A nanobody against a Streptomyces cold-shock protein

The nanobody covered a mixed surface of the Streptomyces cold-shock protein: strands bearing aromatic and aliphatic side chains, a short helix, and loops with charged residues.

Target sequence: MFNGTVQAFSSEKGYGYILPSAGGPEIIVHVSAILEGTCTELAAGQAVCFDVVQGQRGPQAERVQIR

Starting nanobody: QVQLQESGGGLVQPGGSLRLSCAASGFTFSSDSMYWVRQAPEKGLEWVSSISGIGRKTHYKDSVKGRFTVSRDNAKNTLYLQMNSLKPEDAAQYYCAKNFWVAPDRDGYKLYVDYRGQGTQVTVSS

This is the structural model for those sequences.
């Protein structure tokens, strides 16, 4: 499990970016990867924790939770 | 082994309605989130809607919210998209997808799908 900060999120595109606390490139987060809660969207500046899944086209965030 | 087949597209006037269907096989349909994406001529793929495996969570791109409704029938392994109040900008080839990826490209980020059908054409004419 990783920690990071939401860099940006677009409800029109259905995805955004997380900047990992440990450094490295931004990680893509899909709207469907956000765990259930009172919040259905992410916003820039939110601290999150997440898992990283490696796909054919690169890493993506999964099970994203607001901290 | 994953097979997806979209249907229900057609030609409608602005303000009209269409209901798209997607028949799915080759995987445990009820376990997976499903997605609608679309592609207009000479444009990249764009995300339209998503729905969770049991259908309790739905999401929509802002420009279609209130006009489109995604649903699924897990007994029939079928995904649906009800499209109301169609606009010319909704015209596109529509695909159902098992997943999608966003990756960096020269022009920013691009959306890719690994599992989709042949698509169904939606045309909105004035």

All structures and binding effects described here came from computation, not experiment. Residues are numbered sequentially along each chain, not by an antibody scheme. Each mutant was made from, and compared with, the best design so far, and only replacements described as kept were carried forward.

1. Binder Lys57 in CDR2, which grazed target Ile34, Leu35 and Glu36, was changed to Trp. The predicted effect was neutral. Trp hydrogen-bonded to target Glu36 and lay against Gly37, but hydrogen bonds lost elsewhere may have offset these gains.

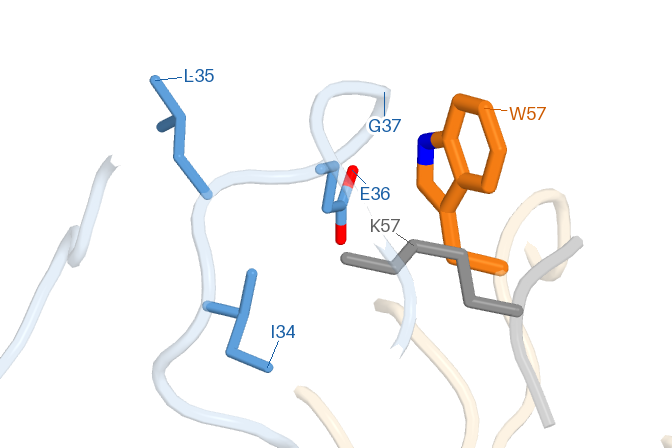
Lys57 to Trp beside target Ile34, Leu35, Glu36 and Gly37, with the old side chain gray, the new orange and target residues blue. The close-ups each come from a single predicted structure, whose polar contacts are dashed; the description keeps to bonds found in a majority of the models.

2. Phe100 to Thr replaced a CDR3 residue that rested on target His30 and hydrogen-bonded to it through the backbone. This was predicted to be damaging. No reliable pose emerged, though a small polar side chain may cover the histidine poorly.

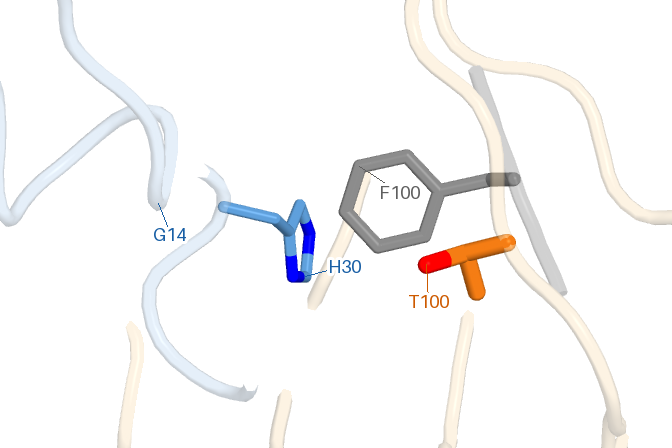
Phe100 to Thr, with target Gly14 and His30.

3. Tyr109 to Pro removed a CDR3 ring that lay against target Tyr17 and Ile28. It was predicted to be tolerated. Proline met target Tyr15 while binder Pro104 took up contact with Ile28, perhaps compensating. Binder Phe100 lost its backbone hydrogen bond.

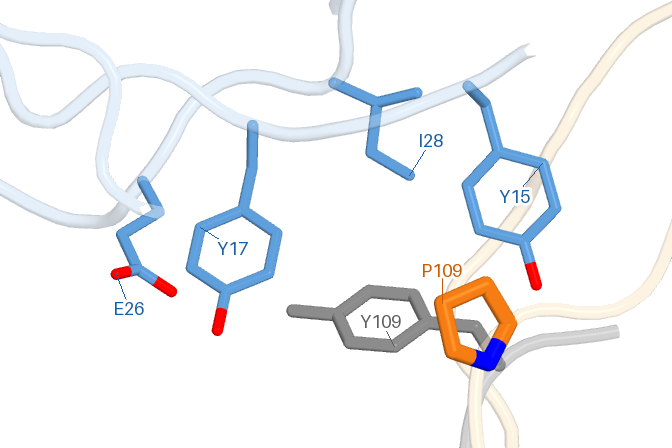
Tyr109 to Pro, with target Tyr15, Tyr17, Glu26 and Ile28.

4. Lys57 to Ile, at the edge of target Ile34 to Glu36, was combined with Tyr109 to Pro, over target Tyr17 and Ile28. Predicted binding hardly changed. Isoleucine touched target Glu36, and proline Tyr15 and Ile28. Lost polar contacts, including the salt bridge from binder Asp114 to target Arg57, may have cancelled any benefit.

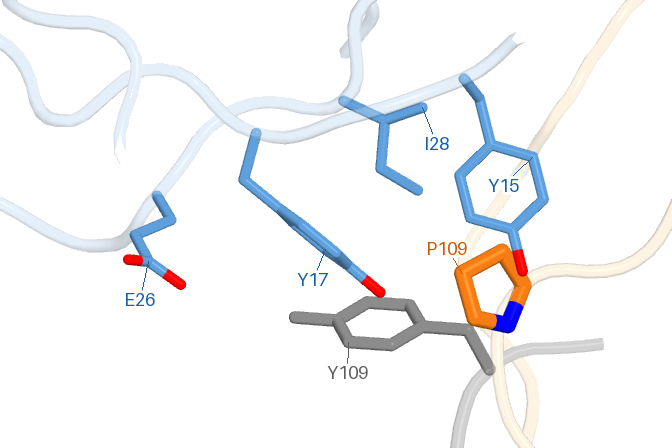
Tyr109 to Pro in the double mutant, with target Tyr15, Tyr17, Glu26 and Ile28.

5. Phe100 to Leu exchanged the ring against target His30 for an aliphatic group. The predicted effect was positive, and Leu100 was kept. It still covered His30, but its backbone now bonded to target Gln60. Binder Trp47 also reached His30, and binder Asp62 gained a backbone bond with target Ser11, although the Asp114 salt bridge disappeared. A compact nonpolar side chain probably let the nanobody seat better.

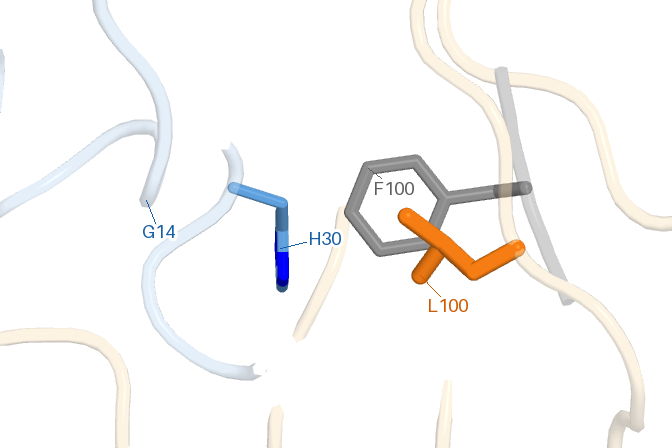
Phe100 to Leu, with target Gly14 and His30.

6. Trp101 to Leu shrank the CDR3 side chain lying on target Gly55 and Gln60. The predicted effect was negative. The complex could not be modelled with confidence, but a broad indole plausibly covers the exposed backbone at a glycine better than leucine does.

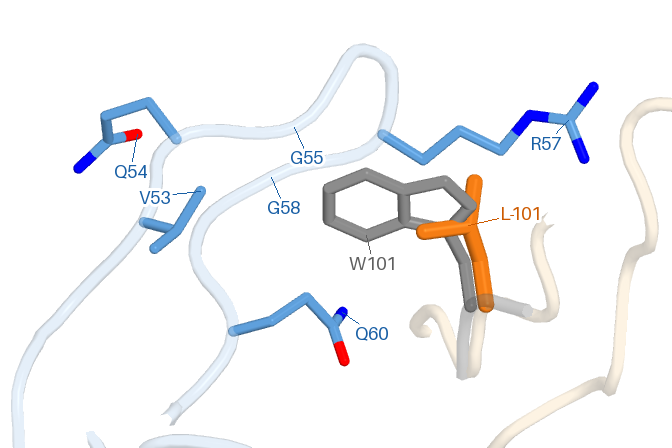
Trp101 to Leu, with target Val53, Gln54, Gly55, Arg57, Gly58 and Gln60.

7. Ser33 to Arg lengthened a CDR1 residue that had no lasting target contact. The replacement was predicted to be advantageous and was kept. Arginine lay against target Ser32, hydrogen-bonded to its backbone and formed a salt bridge with target Glu62, while binder Trp101 gained contact with target Gln54. Reach and positive charge together probably explained the gain.

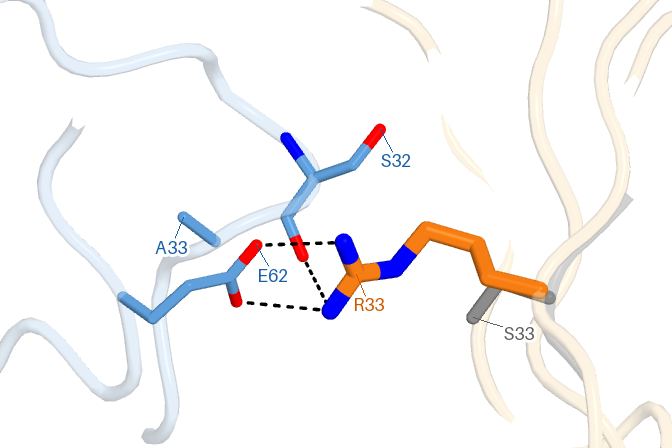
Ser33 to Arg, with target Ser32, Ala33 and Glu62.

8. Arg33 to Tyr put a neutral ring in place of that partner of target Ser32 and Glu62. This was predicted to be damaging. Tyrosine still touched Ser32 but made neither the hydrogen bond nor the salt bridge, suggesting that bulk alone was insufficient.

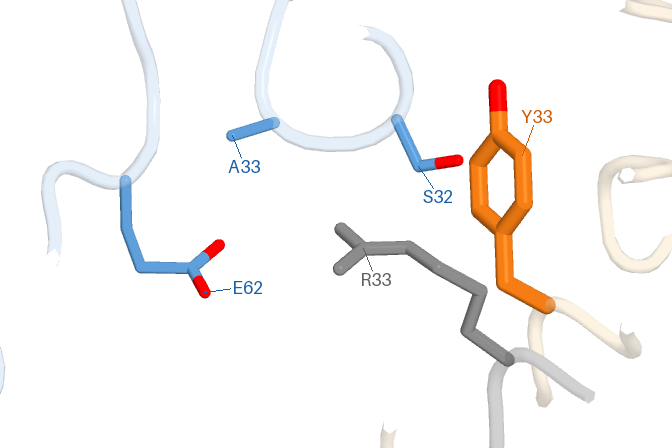
Arg33 to Tyr, with target Ser32, Ala33 and Glu62.

9. Tyr109 to Pro was made in the design carrying Arg33 and Leu100, where the tyrosine touched target Tyr15, Tyr17 and Ile28 and hydrogen-bonded to Glu26. The predicted effect was positive, and Pro109 was kept. Proline rested on Tyr15, binder Pro104 reached Ile28, and binder Trp101 met target Val53. Since this replacement had been neutral earlier, its value apparently depended on the intervening changes, perhaps through the seating of CDR3.

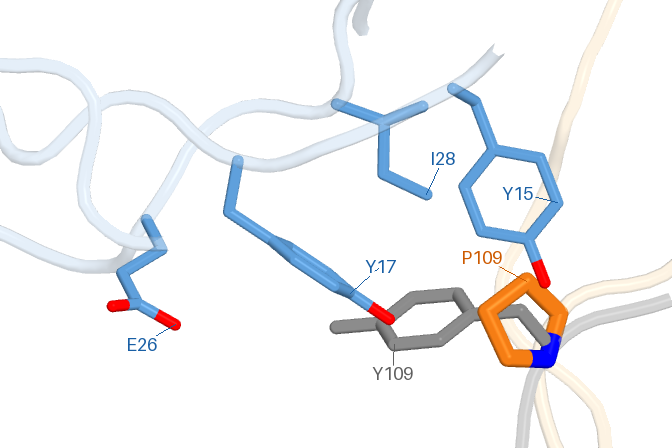
Tyr109 to Pro, with target Tyr15, Tyr17, Glu26 and Ile28.

10. Arg33 to Leu and Tyr35 to Leu altered two CDR1 residues that hydrogen-bonded to target Ser32, the arginine also pairing with target Glu62. Together they were predicted to be damaging. Leu33 merely touched Ser32, and Leu35 had no stable partner. The lost polar bonds probably outweighed new ones to target Thr40 and Glu41, though neither replacement could be blamed alone.

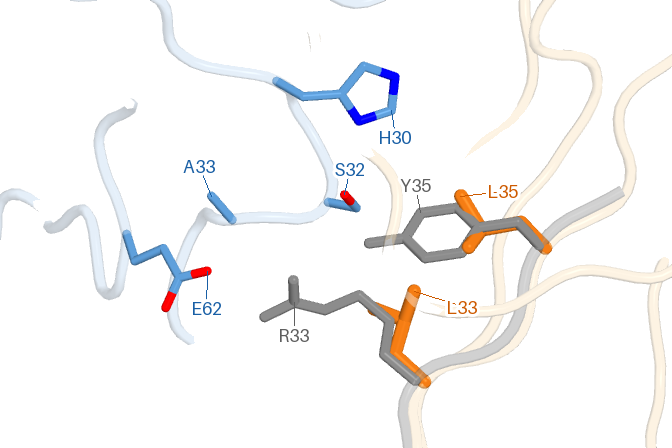
Arg33 to Leu and Tyr35 to Leu, with target His30, Ser32, Ala33 and Glu62.

11. Ile54 to Val trimmed a CDR2 residue that only brushed target Glu36. It was predicted to be tolerated, without gain. Valine made no persistent contact, so there was presumably little to lose here.

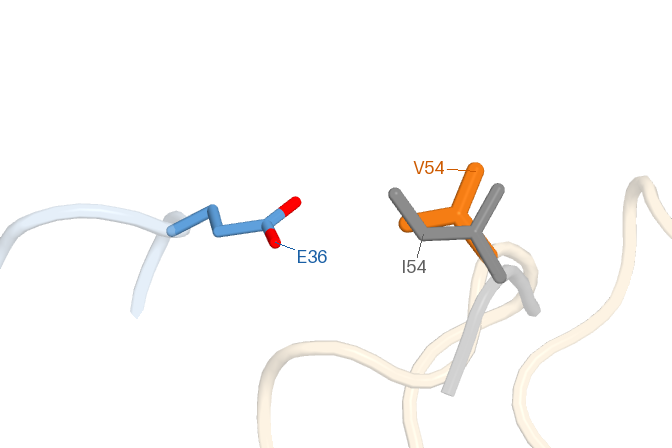
Ile54 to Val, with target Glu36.

12. Leu100 to Asp introduced a charge where leucine covered target His30 and made a backbone bond to target Gln60. The predicted effect was strongly negative. No dependable pose was obtained; the cost of stripping water from a carboxylate is one possible cause.

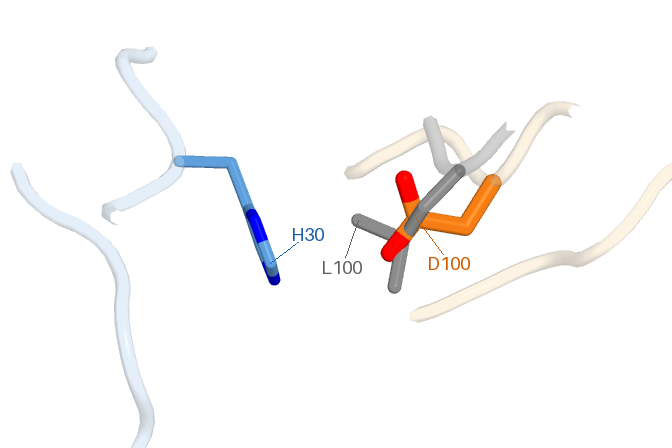
Leu100 to Asp, with target His30.

13. Arg33 to Asn shortened the partner of target Ser32 and Glu62, while Ile54 to Arg changed a residue skimming target Glu36. For the pair, the predicted effect was negative. Asparagine retained the bond to the Ser32 backbone but lacked the salt bridge, a loss that Arg54, with no regular contact, apparently did not repay.

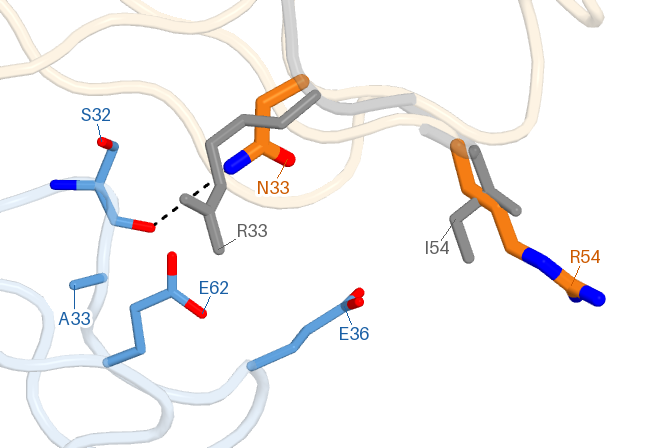
Arg33 to Asn and Ile54 to Arg, with target Ser32, Ala33, Glu36 and Glu62.

14. Arg33 to Ser restored the starting residue where arginine engaged target Ser32 and Glu62. This was predicted to be severely damaging. Serine seemed too short to reach either, and binder Trp101 lost contact with target Gln54.

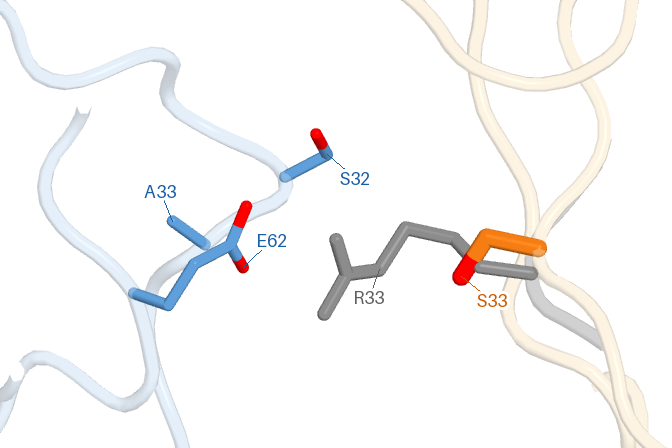
Arg33 to Ser, with target Ser32, Ala33 and Glu62.

15. Arg33 to Asn was made alone, again opposite target Ser32 and Glu62. Its predicted effect was negative. The salt bridge vanished, as did the bond from binder Leu100 to target Gln60. Asparagine still bonded to the Ser32 backbone, which may explain why it cost less than serine.

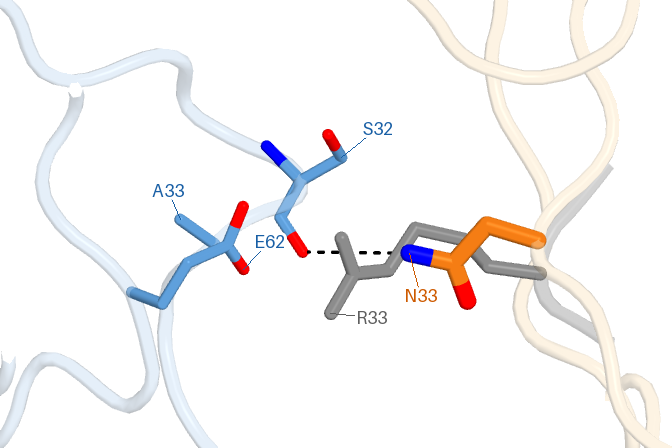
Arg33 to Asn, with target Ser32, Ala33 and Glu62.

16. Arg56 to Tyr removed a CDR2 charge in marginal contact with target Glu36. The predicted effect was negligible. Tyrosine found no lasting partner, consistent with a peripheral position, and a new salt bridge from binder Lys65 to target Glu41 brought no evident benefit.

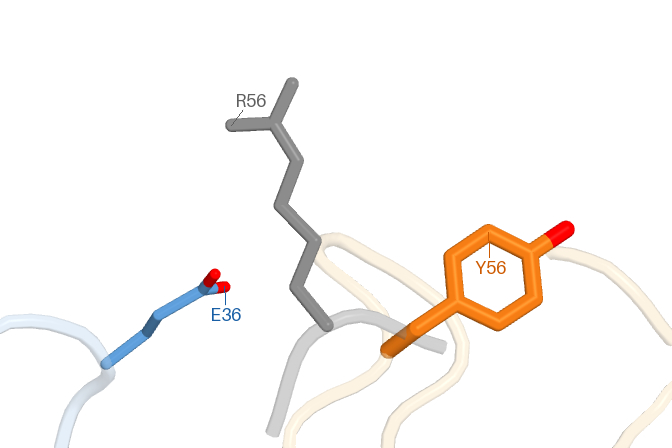
Arg56 to Tyr, with target Glu36.

17. Tyr35 to Asn and Leu100 to His changed one residue bonded to target Ser32 and another engaging target His30 and Gln60. The combination was predicted to be highly damaging. Asn35 scarcely reached Ser32, while His100 touched and hydrogen-bonded to His30 but lost the Gln60 bond. Either the shorter or the more polar side chain, or both, could have been responsible.

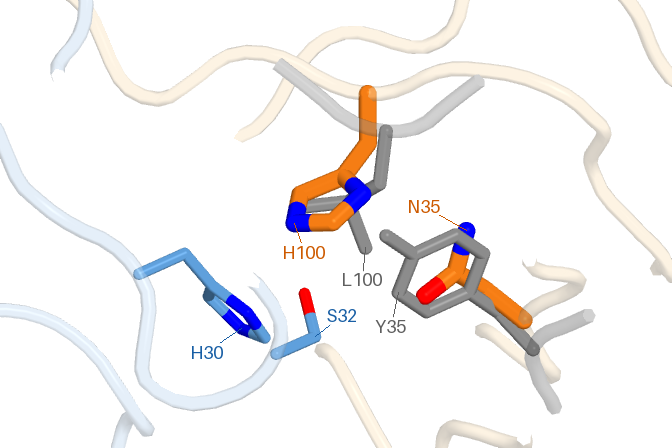
Leu100 to His and Tyr35 to Asn, with target His30 and Ser32.

18. Lys57 to Ile was paired with Val102 to Phe. The lysine touched target Glu36 and bonded to the backbone of Ile34 and Leu35; the valine lay on target Tyr15 and Ile28, its backbone bonded to Gln60. The predicted effect was positive, and both were kept. Phe102 preserved valine's contacts and added target His30, whereas Ile57 had no stable partner. Binder Tyr112 gained bonds to the backbone of target Gln56 and Arg57, and binder Pro104 left Ile28. Fuller coverage by phenylalanine was a plausible reason, but no mutant isolated it.

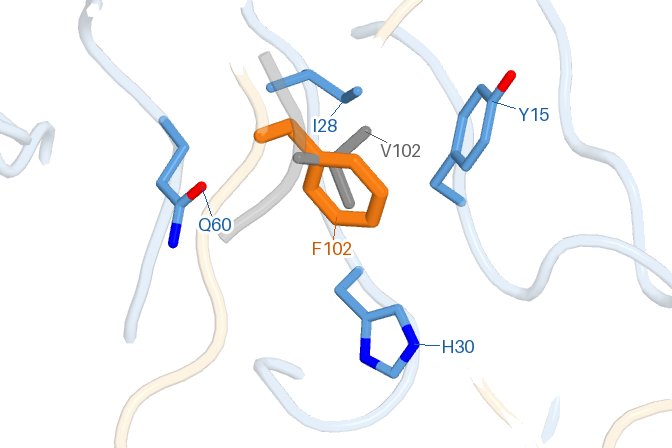
Val102 to Phe, with target Tyr15, Ile28, His30 and Gln60.

Mutant 18 was the best overall, carrying Ser33 to Arg, Lys57 to Ile, Phe100 to Leu, Val102 to Phe and Tyr109 to Pro. Its interface was confidently modelled, and the predicted effect relative to the start was strongly positive.

Final nanobody: QVQLQESGGGLVQPGGSLRLSCAASGFTFSSDRMYWVRQAPEKGLEWVSSISGIGRITHYKDSVKGRFTVSRDNAKNTLYLQMNSLKPEDAAQYYCAKNLWFAPDRDGPKLYVDYRGQGTQVTVSS

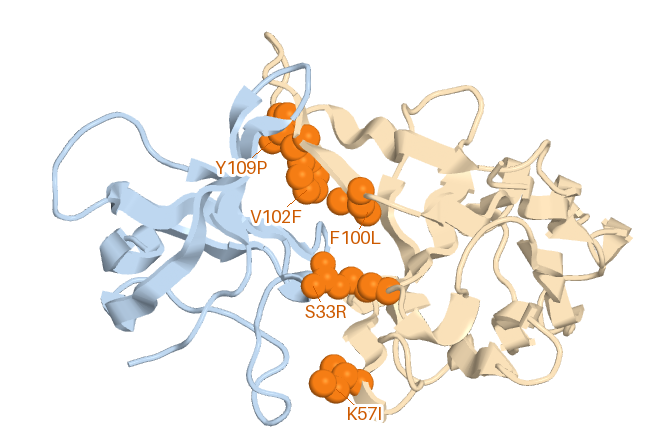
The final complex, with the target pale blue, the binder pale orange and side chains that differ from the start as orange spheres.

Against this target, the predictions favored a nonpolar CDR3 spread over the strands: Leu100 on target His30, a broad Trp101 over target Val53 to Gly55 and Gln60, and, in the later background, Pro109 on target Tyr15. Phe102, tested only with Ile57, spanned target Tyr15, Ile28 and His30. In CDR1 they favored a long, positive Arg33 reaching target Ser32 and Glu62, beside a hydrogen-bonding Tyr35 that was never replaced alone. Framework Trp47, His59 and Lys61 to Ser63 covered target Ser11 to Gly14 and Val31 but were not varied, while single replacements at binder positions 54, 56 and 57 mattered little. The predictions disfavored uncharged residues at binder position 33, small polar or acidic ones at 100, and shrinking Trp101 to leucine.